A tryptophan, sharing a helix with a tyrosine and an isoleucine, marks a hydrophobic patch bordered by glutamates on the target, a DUF6922 domain-containing protein from Candidatus Shapirobacteria. The binder is a nanobody, numbered sequentially along its chain. All structures here, and every gain, loss or lack of change in binding, are computed rather than measured.

Target sequence: MGLPKFFQSCFPSYDLTRLNIKKDKNLIVTQILNFGTEKEIEWLGKNYSQEEIEEVVRFPISGMWMKSVLLYWLNIFGIKISQNNLGKAIINLNSI

Starting nanobody: EVQLVESGGGLVQAGGSLRLSCVASGIIDSTGAMAWYRQPPGNERDWVATILSSLTFYADSVKGRFTVSRDNAKNTLYLQMNSLEPEDTATYYCWDLDRKIWGQGTLVTVSS

A model of the two together, with the target as the first chain:
């Protein structure tokens, strides 16, 4: 069972029918936190525990985060991470 | 121009309960994120709980004992604190994440 169709804007390069809520948790949570509206974020809370969402924010996937968004979610959970780990998580617009 | 004012703090025995209130002196966006923090004596402010729309998040140390909620009609954020422990002694602050403003705090003292 794939994600609801209204999620496509959060996953511009992905086929929603191939995403699995359990297998692709880190990707799904990351993309919804970065690009989701209130509706998608509410869905996230219904489908994942706080611990699961918090883990994704605490250990952000390298290169997948907008900086202001990651900082916002770190503040939501009261989490501090090192400047090095923050830097690794941020989308790098330089090609190398 | 928006001010946040906490109330409901006081002295309580371990195992007791308190409900804190945080009243905004302006219009609160019901979908914006608001949080409770606490500052134990001589320590930094620690995150306690956040409410974002209908979602609530809690620090591990308070999970199951504290409940954050809001009443949009009263522009009020609440923190229901149950099964209080001496380690919960702190000044409690509300925080508006979007506007980046703090309240002035309300002192909670939990005696053993």
């Amino acid at each position: 069972m794939g994600l609801p169709k209204f999620f496509q804007s959060c996953f511009p390069s992905y086929d929603l029918t191939r995403l699995n809520i359990k297998k692709d948790k880190n990707l799904i949570v990351t993309q919804i936190l970065n690009f989701g509206t209130e509706k998608e974020i509410e869905w996230l809370g219904k489908n994942y525990s706080q611990e699961e969402i918090e883990e994704v924010v605490r250990f952000p996937i390298s290169g997948m985060w907008m900086k202001s968004v990651l900082l916002y979610w770190l503040n939501i959970f009261g989490i501090k991470i090192s400047q090095n780990n923050l830097g690794k998580a941020i989308i790098n617009l330089n090609s190398i | 121009e928006v001010q946040l004012v906490e109330s409901g703090g006081g002295l309580v025995q371990a195992g007791g309960s308190l409900r804190l209130s945080c009243v905004a002196s302006g219009i609160i966006d019901s979908t914006g994120a608001m949080a409770w923090y606490r500052q134990p004596p001589g320590n930094e402010r620690d995150w306690v709980a956040t409410i974002l729309s209908s979602l609530t998040f809690y620090a591990d140390s308070v999970k199951g004992r504290f409940t954050v909620s809001r009443d949009n009609a009263k522009n009020t954020l609440y923190l229901q604190m149950n099964s209080l422990e001496p380690e919960d002694t702190a000044t409690y602050y509300c925080w508006d994440l979007d506007r980046k403003i703090w309240g002035q705090g309300t002192l909670v003292t939990v005696s053993s």

At the outset, the binder's CDR2 loop lies against the target's Trp73, Ile76 and Phe77 and forms hydrogen bonds with Glu38 and Glu42. Each step applies its mutations to the running best, initially this design, and is compared with it.

Step 1 combines Phe57Tyr in CDR2 with Leu97Asn in CDR3. Phe57 rests against the target's Gln50, Ile76 and Phe77, and Leu97 against Asn75 and Ile76. The pair is probably a neutral change and is not kept. Tyr57 retains the ring and its partners, while Asn97 only grazes Tyr72, Asn75 and Ile76.

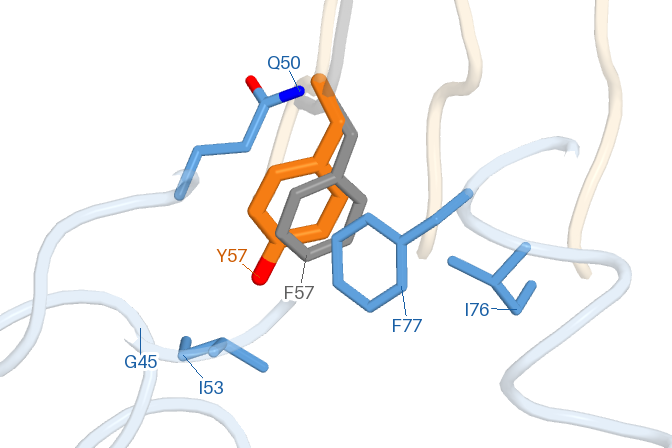
Phe57Tyr near Gln50, Ile76 and Phe77, with the old side chain gray, the new one orange and target residues blue. Throughout, dashed lines are the polar contacts of just the one model drawn; some don't hold up in repeat predictions, and the text doesn't count them.

Step 2 introduces Ser30Arg in CDR1, where the serine has no lasting target contact, and Thr50Ser in CDR2, where the threonine touches Ile76 and hydrogen-bonds to its backbone. Predicted affinity improves, and both are carried forward. Ser50 preserves these interactions, and Arg30 finds no stable partner. The binder's Ala33 now reaches Ile76 and forms a backbone hydrogen bond with Tyr72, while Phe57 meets Trp73. Losing a methyl group may allow closer seating, though neither mutation is tested alone.

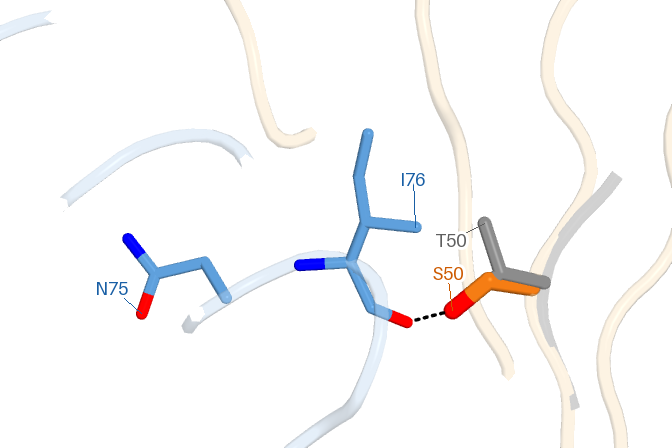
Thr50Ser beside the target's Asn75 and Ile76.

Step 3 pairs Trp95Asn with Leu97Asn in CDR3. Trp95 makes no persistent target contact, whereas Leu97 lies on Asn75 and Ile76. Once both are introduced, the nanobody is predicted to bind far more weakly, and they are dropped. Asn97 touches Tyr72, and both it and the binder's Tyr37 hydrogen-bond to Asn75. These gains may not repay the lost hydrophobic contact with Ile76.

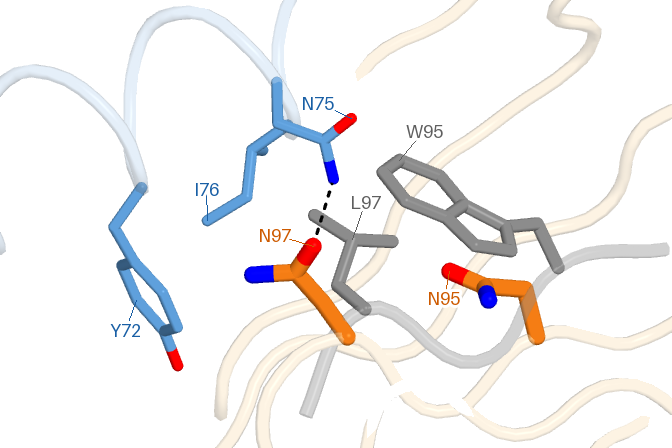
Leu97Asn and Trp95Asn, with the target's Tyr72, Asn75 and Ile76.

Step 4 makes Leu97Asn alone, again replacing the leucine that meets Asn75 and Ile76. The mutation is computed to be strongly unfavorable and is discarded. Asn97 merely brushes Tyr72, Asn75 and Ile76, suggesting that in this background it gives up packing without securing a hydrogen bond.

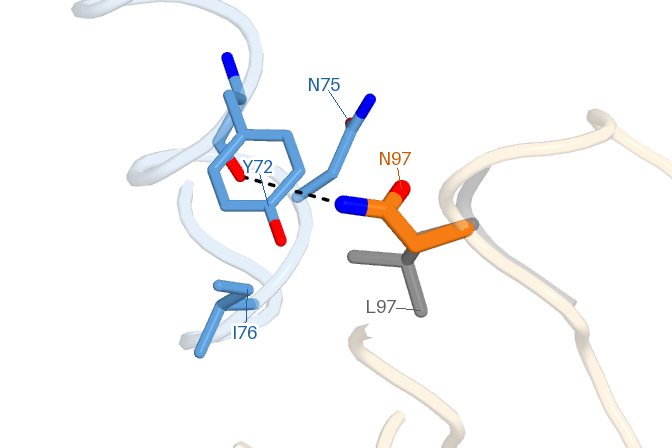
Leu97Asn opposite the target's Tyr72, Asn75 and Ile76.

Step 5 brings together Leu52Val in CDR2, Phe57Tyr and Leu97Asn. Leu52 contacts Trp73; Phe57 contacts Gln50, Trp73, Ile76 and Phe77; and Leu97 contacts Asn75 and Ile76. In their presence, modelled binding appears enhanced, and all three join the running best. Val52 spans Trp73 and Ile76, while Tyr57 keeps Gln50 and Phe77. Asn97 now sits against Tyr72 and Ile76 and hydrogen-bonds to the Tyr72 backbone, although Ala33 loses its bond to that residue. In the framework, Tyr37 bonds to the Asn75 backbone and Glu44 forms a salt bridge with the target's Lys80. Asparagine at 97 thus seems to depend on its surroundings, perhaps needing a fit that satisfies its amide.

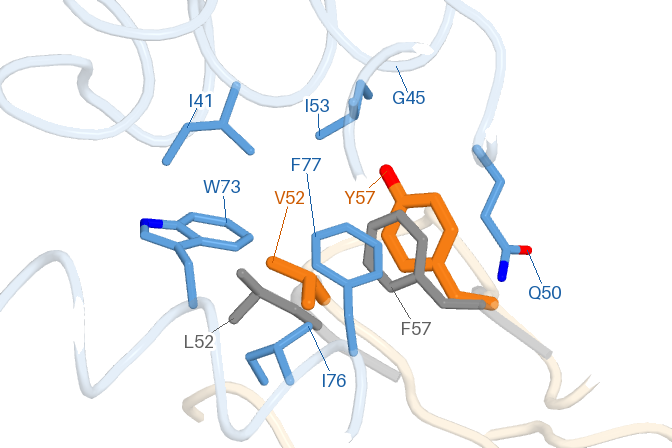
Phe57Tyr and Leu52Val near the target's Gln50, Trp73, Ile76 and Phe77.

Step 6 tests Tyr58Leu, at a CDR2 residue whose backbone hydrogen-bonds to the target's Gln50. The result is probably a much worse binder and is set aside. The bond survives, but framework Trp47 loses its packing against Ile76. The tyrosine may support neighboring binder residues, though the contacts do not fully explain so large a drop.

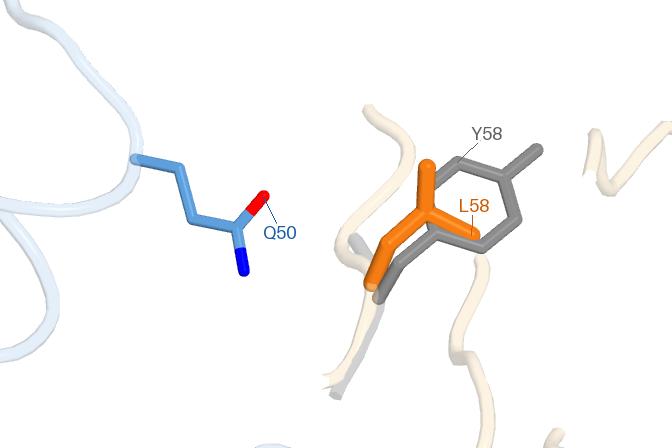
Tyr58Leu beside the target's Gln50.

Step 7 applies Tyr57Ser and Asn97Trp. Tyr57 leans on Gln50 and Phe77, and Asn97 on Tyr72 and Ile76, with its bond to the Tyr72 backbone. Predicted affinity worsens sharply, and neither is retained. No reliable binding arrangement emerges. Removing one ring may uncover Phe77, while adding another may crowd Tyr72.

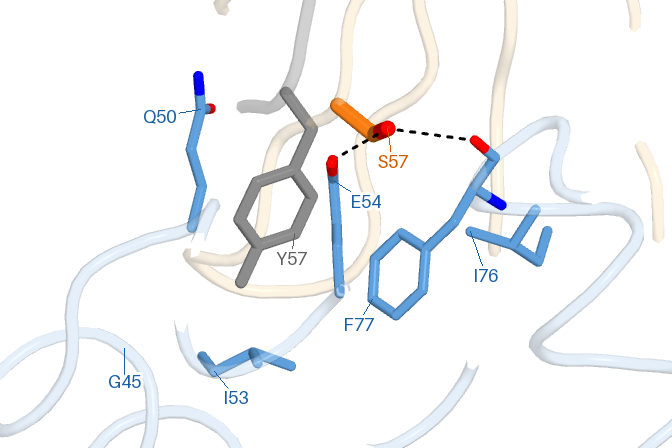
Tyr57Ser with the target's Gln50, Ile76 and Phe77.

Step 8 makes Leu55Ile and Tyr57Asn in CDR2, where Leu55 covers the target's Ile41 and Gly45, and Tyr57 meets Gln50 and Phe77. With these in place, the nanobody becomes a far weaker binder in the prediction, so the running best stands. Its placement is uncertain. Lost aromatic packing and altered branching at 55 are both possible causes.

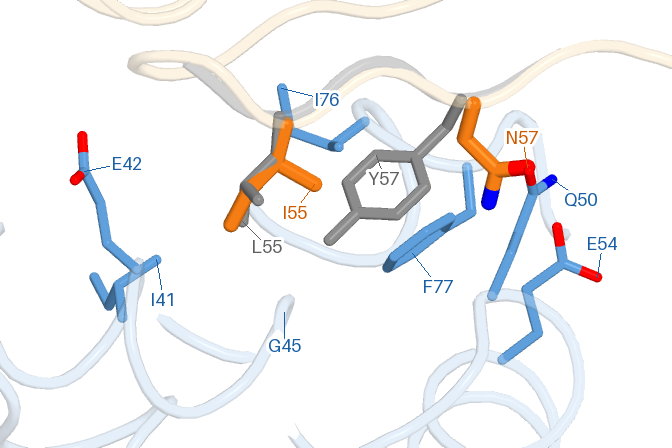
Tyr57Asn and Leu55Ile, laid onto the earlier design's pose, near Ile41, Gly45, Gln50 and Phe77.

Step 9 examines Asn97Phe, replacing the amide that bonds to the Tyr72 backbone and touches Ile76. It is predicted to be highly unfavorable and is rejected. Phe97 packs against Asn75 and Ile76, and Tyr57 regains Ile76, but the asparagine's bond disappears. So do the binder's hydrogen bonds from Tyr37 to Asn75 and Asp98 to Tyr72, and Ala33's contact with Ile76. The bulky ring plausibly disrupts this polar network.

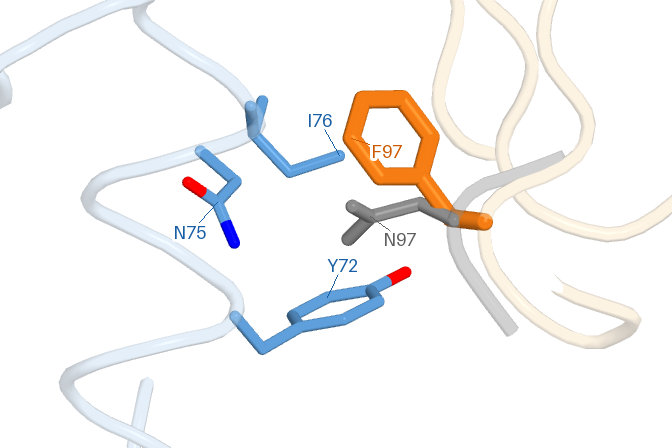
Asn97Phe facing the target's Tyr72, Asn75 and Ile76.

Step 10 introduces Gly32Leu in CDR1, where the glycine has no consistent target contact. With this mutation, computed binding appears enhanced, and it enters the running best. Leu32 lies against Glu38, and the binder's Arg30 now forms a salt bridge with the same glutamate. The leucine may both add contact surface and steady the loop so that the charges meet.

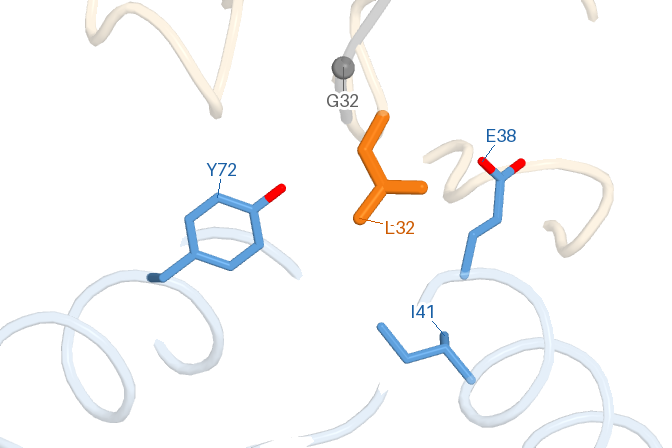
Gly32Leu near the target's Glu38, Ile41 and Tyr72.

Step 11 couples Leu32Ala with Ser53Phe in CDR2. Leu32 touches Glu38, and Ser53 hydrogen-bonds to Glu38 and Glu42. The change is probably neutral and is not adopted. Ala32 only skims Tyr72, while Phe53 gives up the hydrogen bonds but spreads across Glu38, Ile41 and Glu42. Its added surface may offset the losses.

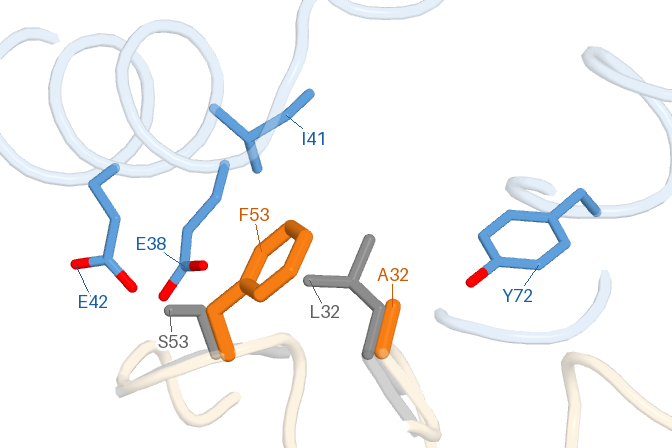
Ser53Phe and Leu32Ala with the target's Glu38, Ile41, Glu42 and Tyr72.

Step 12 combines Ala33His in CDR1 with Val52Ala and Leu55Phe. Ala33 fits against Tyr72 and Ile76, Val52 against Trp73 and Ile76, and Leu55 against Ile41 and Gly45. Expected affinity falls steeply, and the set is dropped. The complex cannot be modelled with confidence. Crowding at 33 or 55, or a gap at 52, could be responsible.

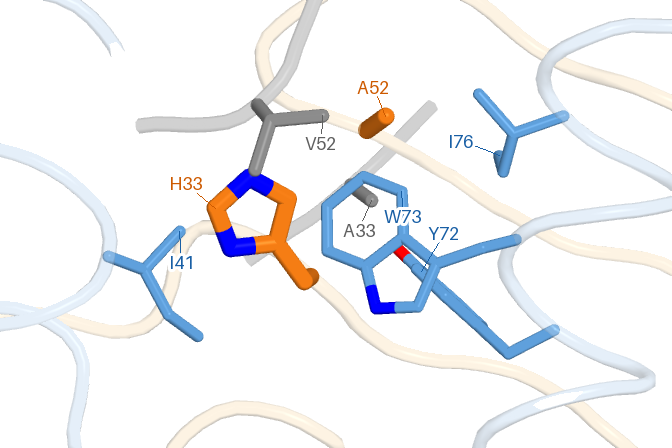
Ala33His and Val52Ala near the target's Tyr72, Trp73 and Ile76.

Step 13 makes Ala33Leu, Ser53Asn and Tyr58Phe. The alanine contacts Tyr72 and Ile76, the serine bonds to Glu38 and Glu42, and the tyrosine's backbone bonds to Gln50. Once these are introduced, predicted binding becomes far weaker, and none is kept. There is again no trustworthy pose. Position 33 may have little spare room, but neither of its replacements is tested alone.

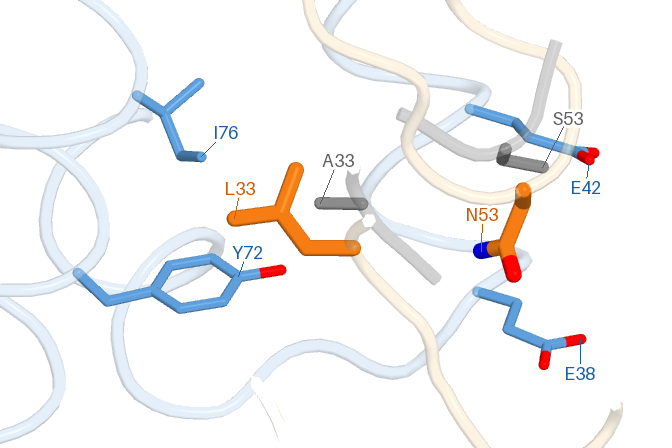
Ser53Asn and Ala33Leu with the target's Glu38, Glu42, Tyr72 and Ile76.

Step 14 applies Tyr57Asn and Tyr58Phe, altering the ring that meets Gln50 and Phe77 and the neighbor whose backbone bonds to Gln50. The pair is computed to be very unfavorable and is discarded. The binding orientation is unresolved. As in steps 7 and 8, a small polar residue at 57 accompanies the loss, which suggests that its ring matters.

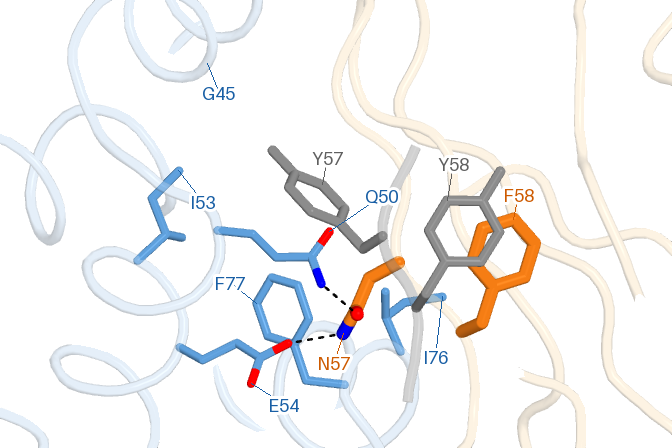
Tyr57Asn and Tyr58Phe near the target's Gln50, Ile76 and Phe77.

Step 15 pairs Ser50Pro with Leu55Ile. Ser50 bonds to the Ile76 backbone, and Leu55 rests on Ile41 and Gly45. In their presence, modelled binding appears greatly diminished, leaving the running best unchanged. No dependable complex is obtained. Proline cannot donate a hydrogen bond and may distort the strand, although Ile55 could also contribute.

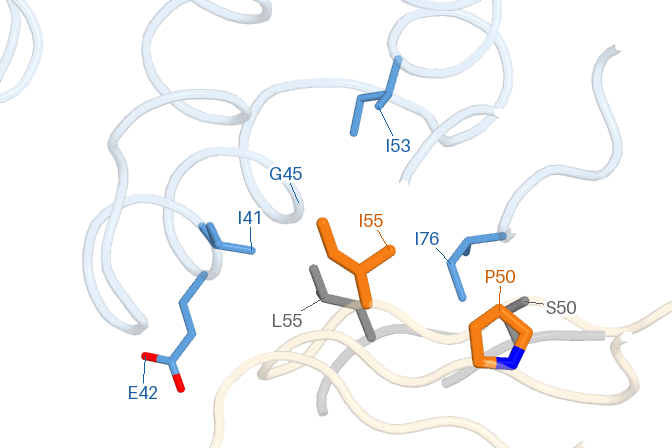
Leu55Ile and Ser50Pro with the target's Ile41, Gly45 and Ile76.

Step 16 introduces Arg30His, Ser54Ala in CDR2 and Asp98Ala in CDR3. Arg30 forms the salt bridge with Glu38, Ser54 hydrogen-bonds to Glu42, and Asp98 to Tyr72. The variant is probably a worse binder and is not retained. His30 offers Glu38 a hydrogen bond instead, and the alanines scarcely reach the former partners. The binder's Ala33 also loses Tyr72, and Trp47 its packing on Ile76. Weakened polar anchoring is the likely cost.

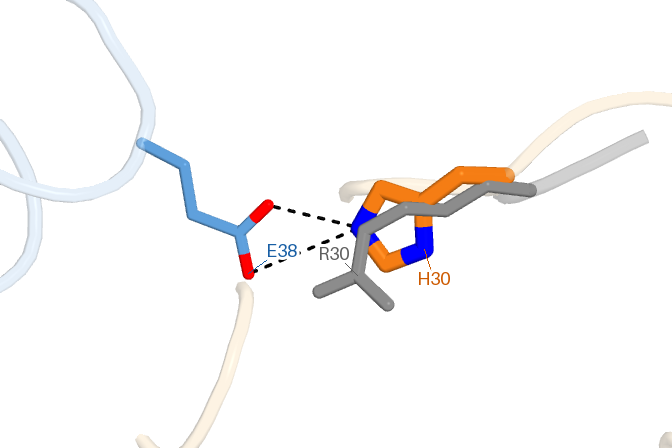
Arg30His beside the target's Glu38.

The overall best is the design from step 10, carrying Ser30Arg, Gly32Leu, Thr50Ser, Leu52Val, Phe57Tyr and Leu97Asn. Its interface is confidently modelled, and it is predicted to bind far better than the start.

Final nanobody: EVQLVESGGGLVQAGGSLRLSCVASGIIDRTLAMAWYRQPPGNERDWVASIVSSLTYYADSVKGRFTVSRDNAKNTLYLQMNSLEPEDTATYYCWDNDRKIWGQGTLVTVSS

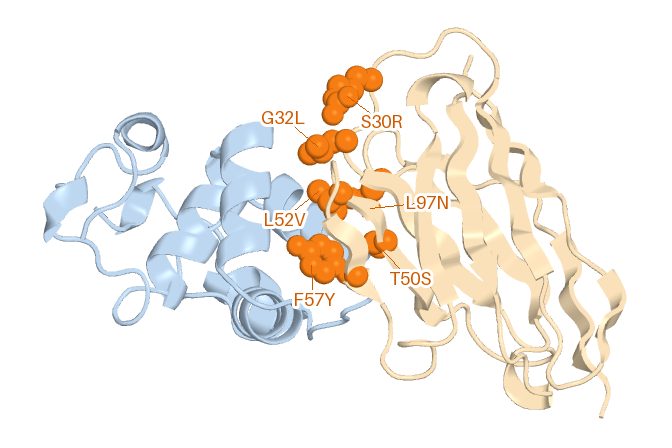
The final complex, with the target pale blue, the binder pale orange and side chains that differ from the start as orange spheres.

The predictions favor a binder that surrounds the target's Ile76 and its aromatic neighbors with compact side chains: Ala33, Ser50 and Val52, backed by Trp47. They favor a ring at 57 against Gln50 and Phe77, tyrosine at 58, and leucine at 55 over Ile41 and Gly45. The acidic border suits Arg30 and Leu32 at Glu38, hydroxyls at 53 and 54 toward Glu42, and framework Lys63 opposite Glu51. At Tyr72, Asn97 and Asp98 supply hydrogen bonds, though the asparagine is favored only alongside the other retained mutations.

The clearest things to avoid are phenylalanine at 97 and leucine at 58. Small polar residues at 57, bulk at 33, proline at 50, replacements for Leu55 and removal of the polar anchors also fare poorly in the predictions, but only in combinations that leave their individual effects uncertain.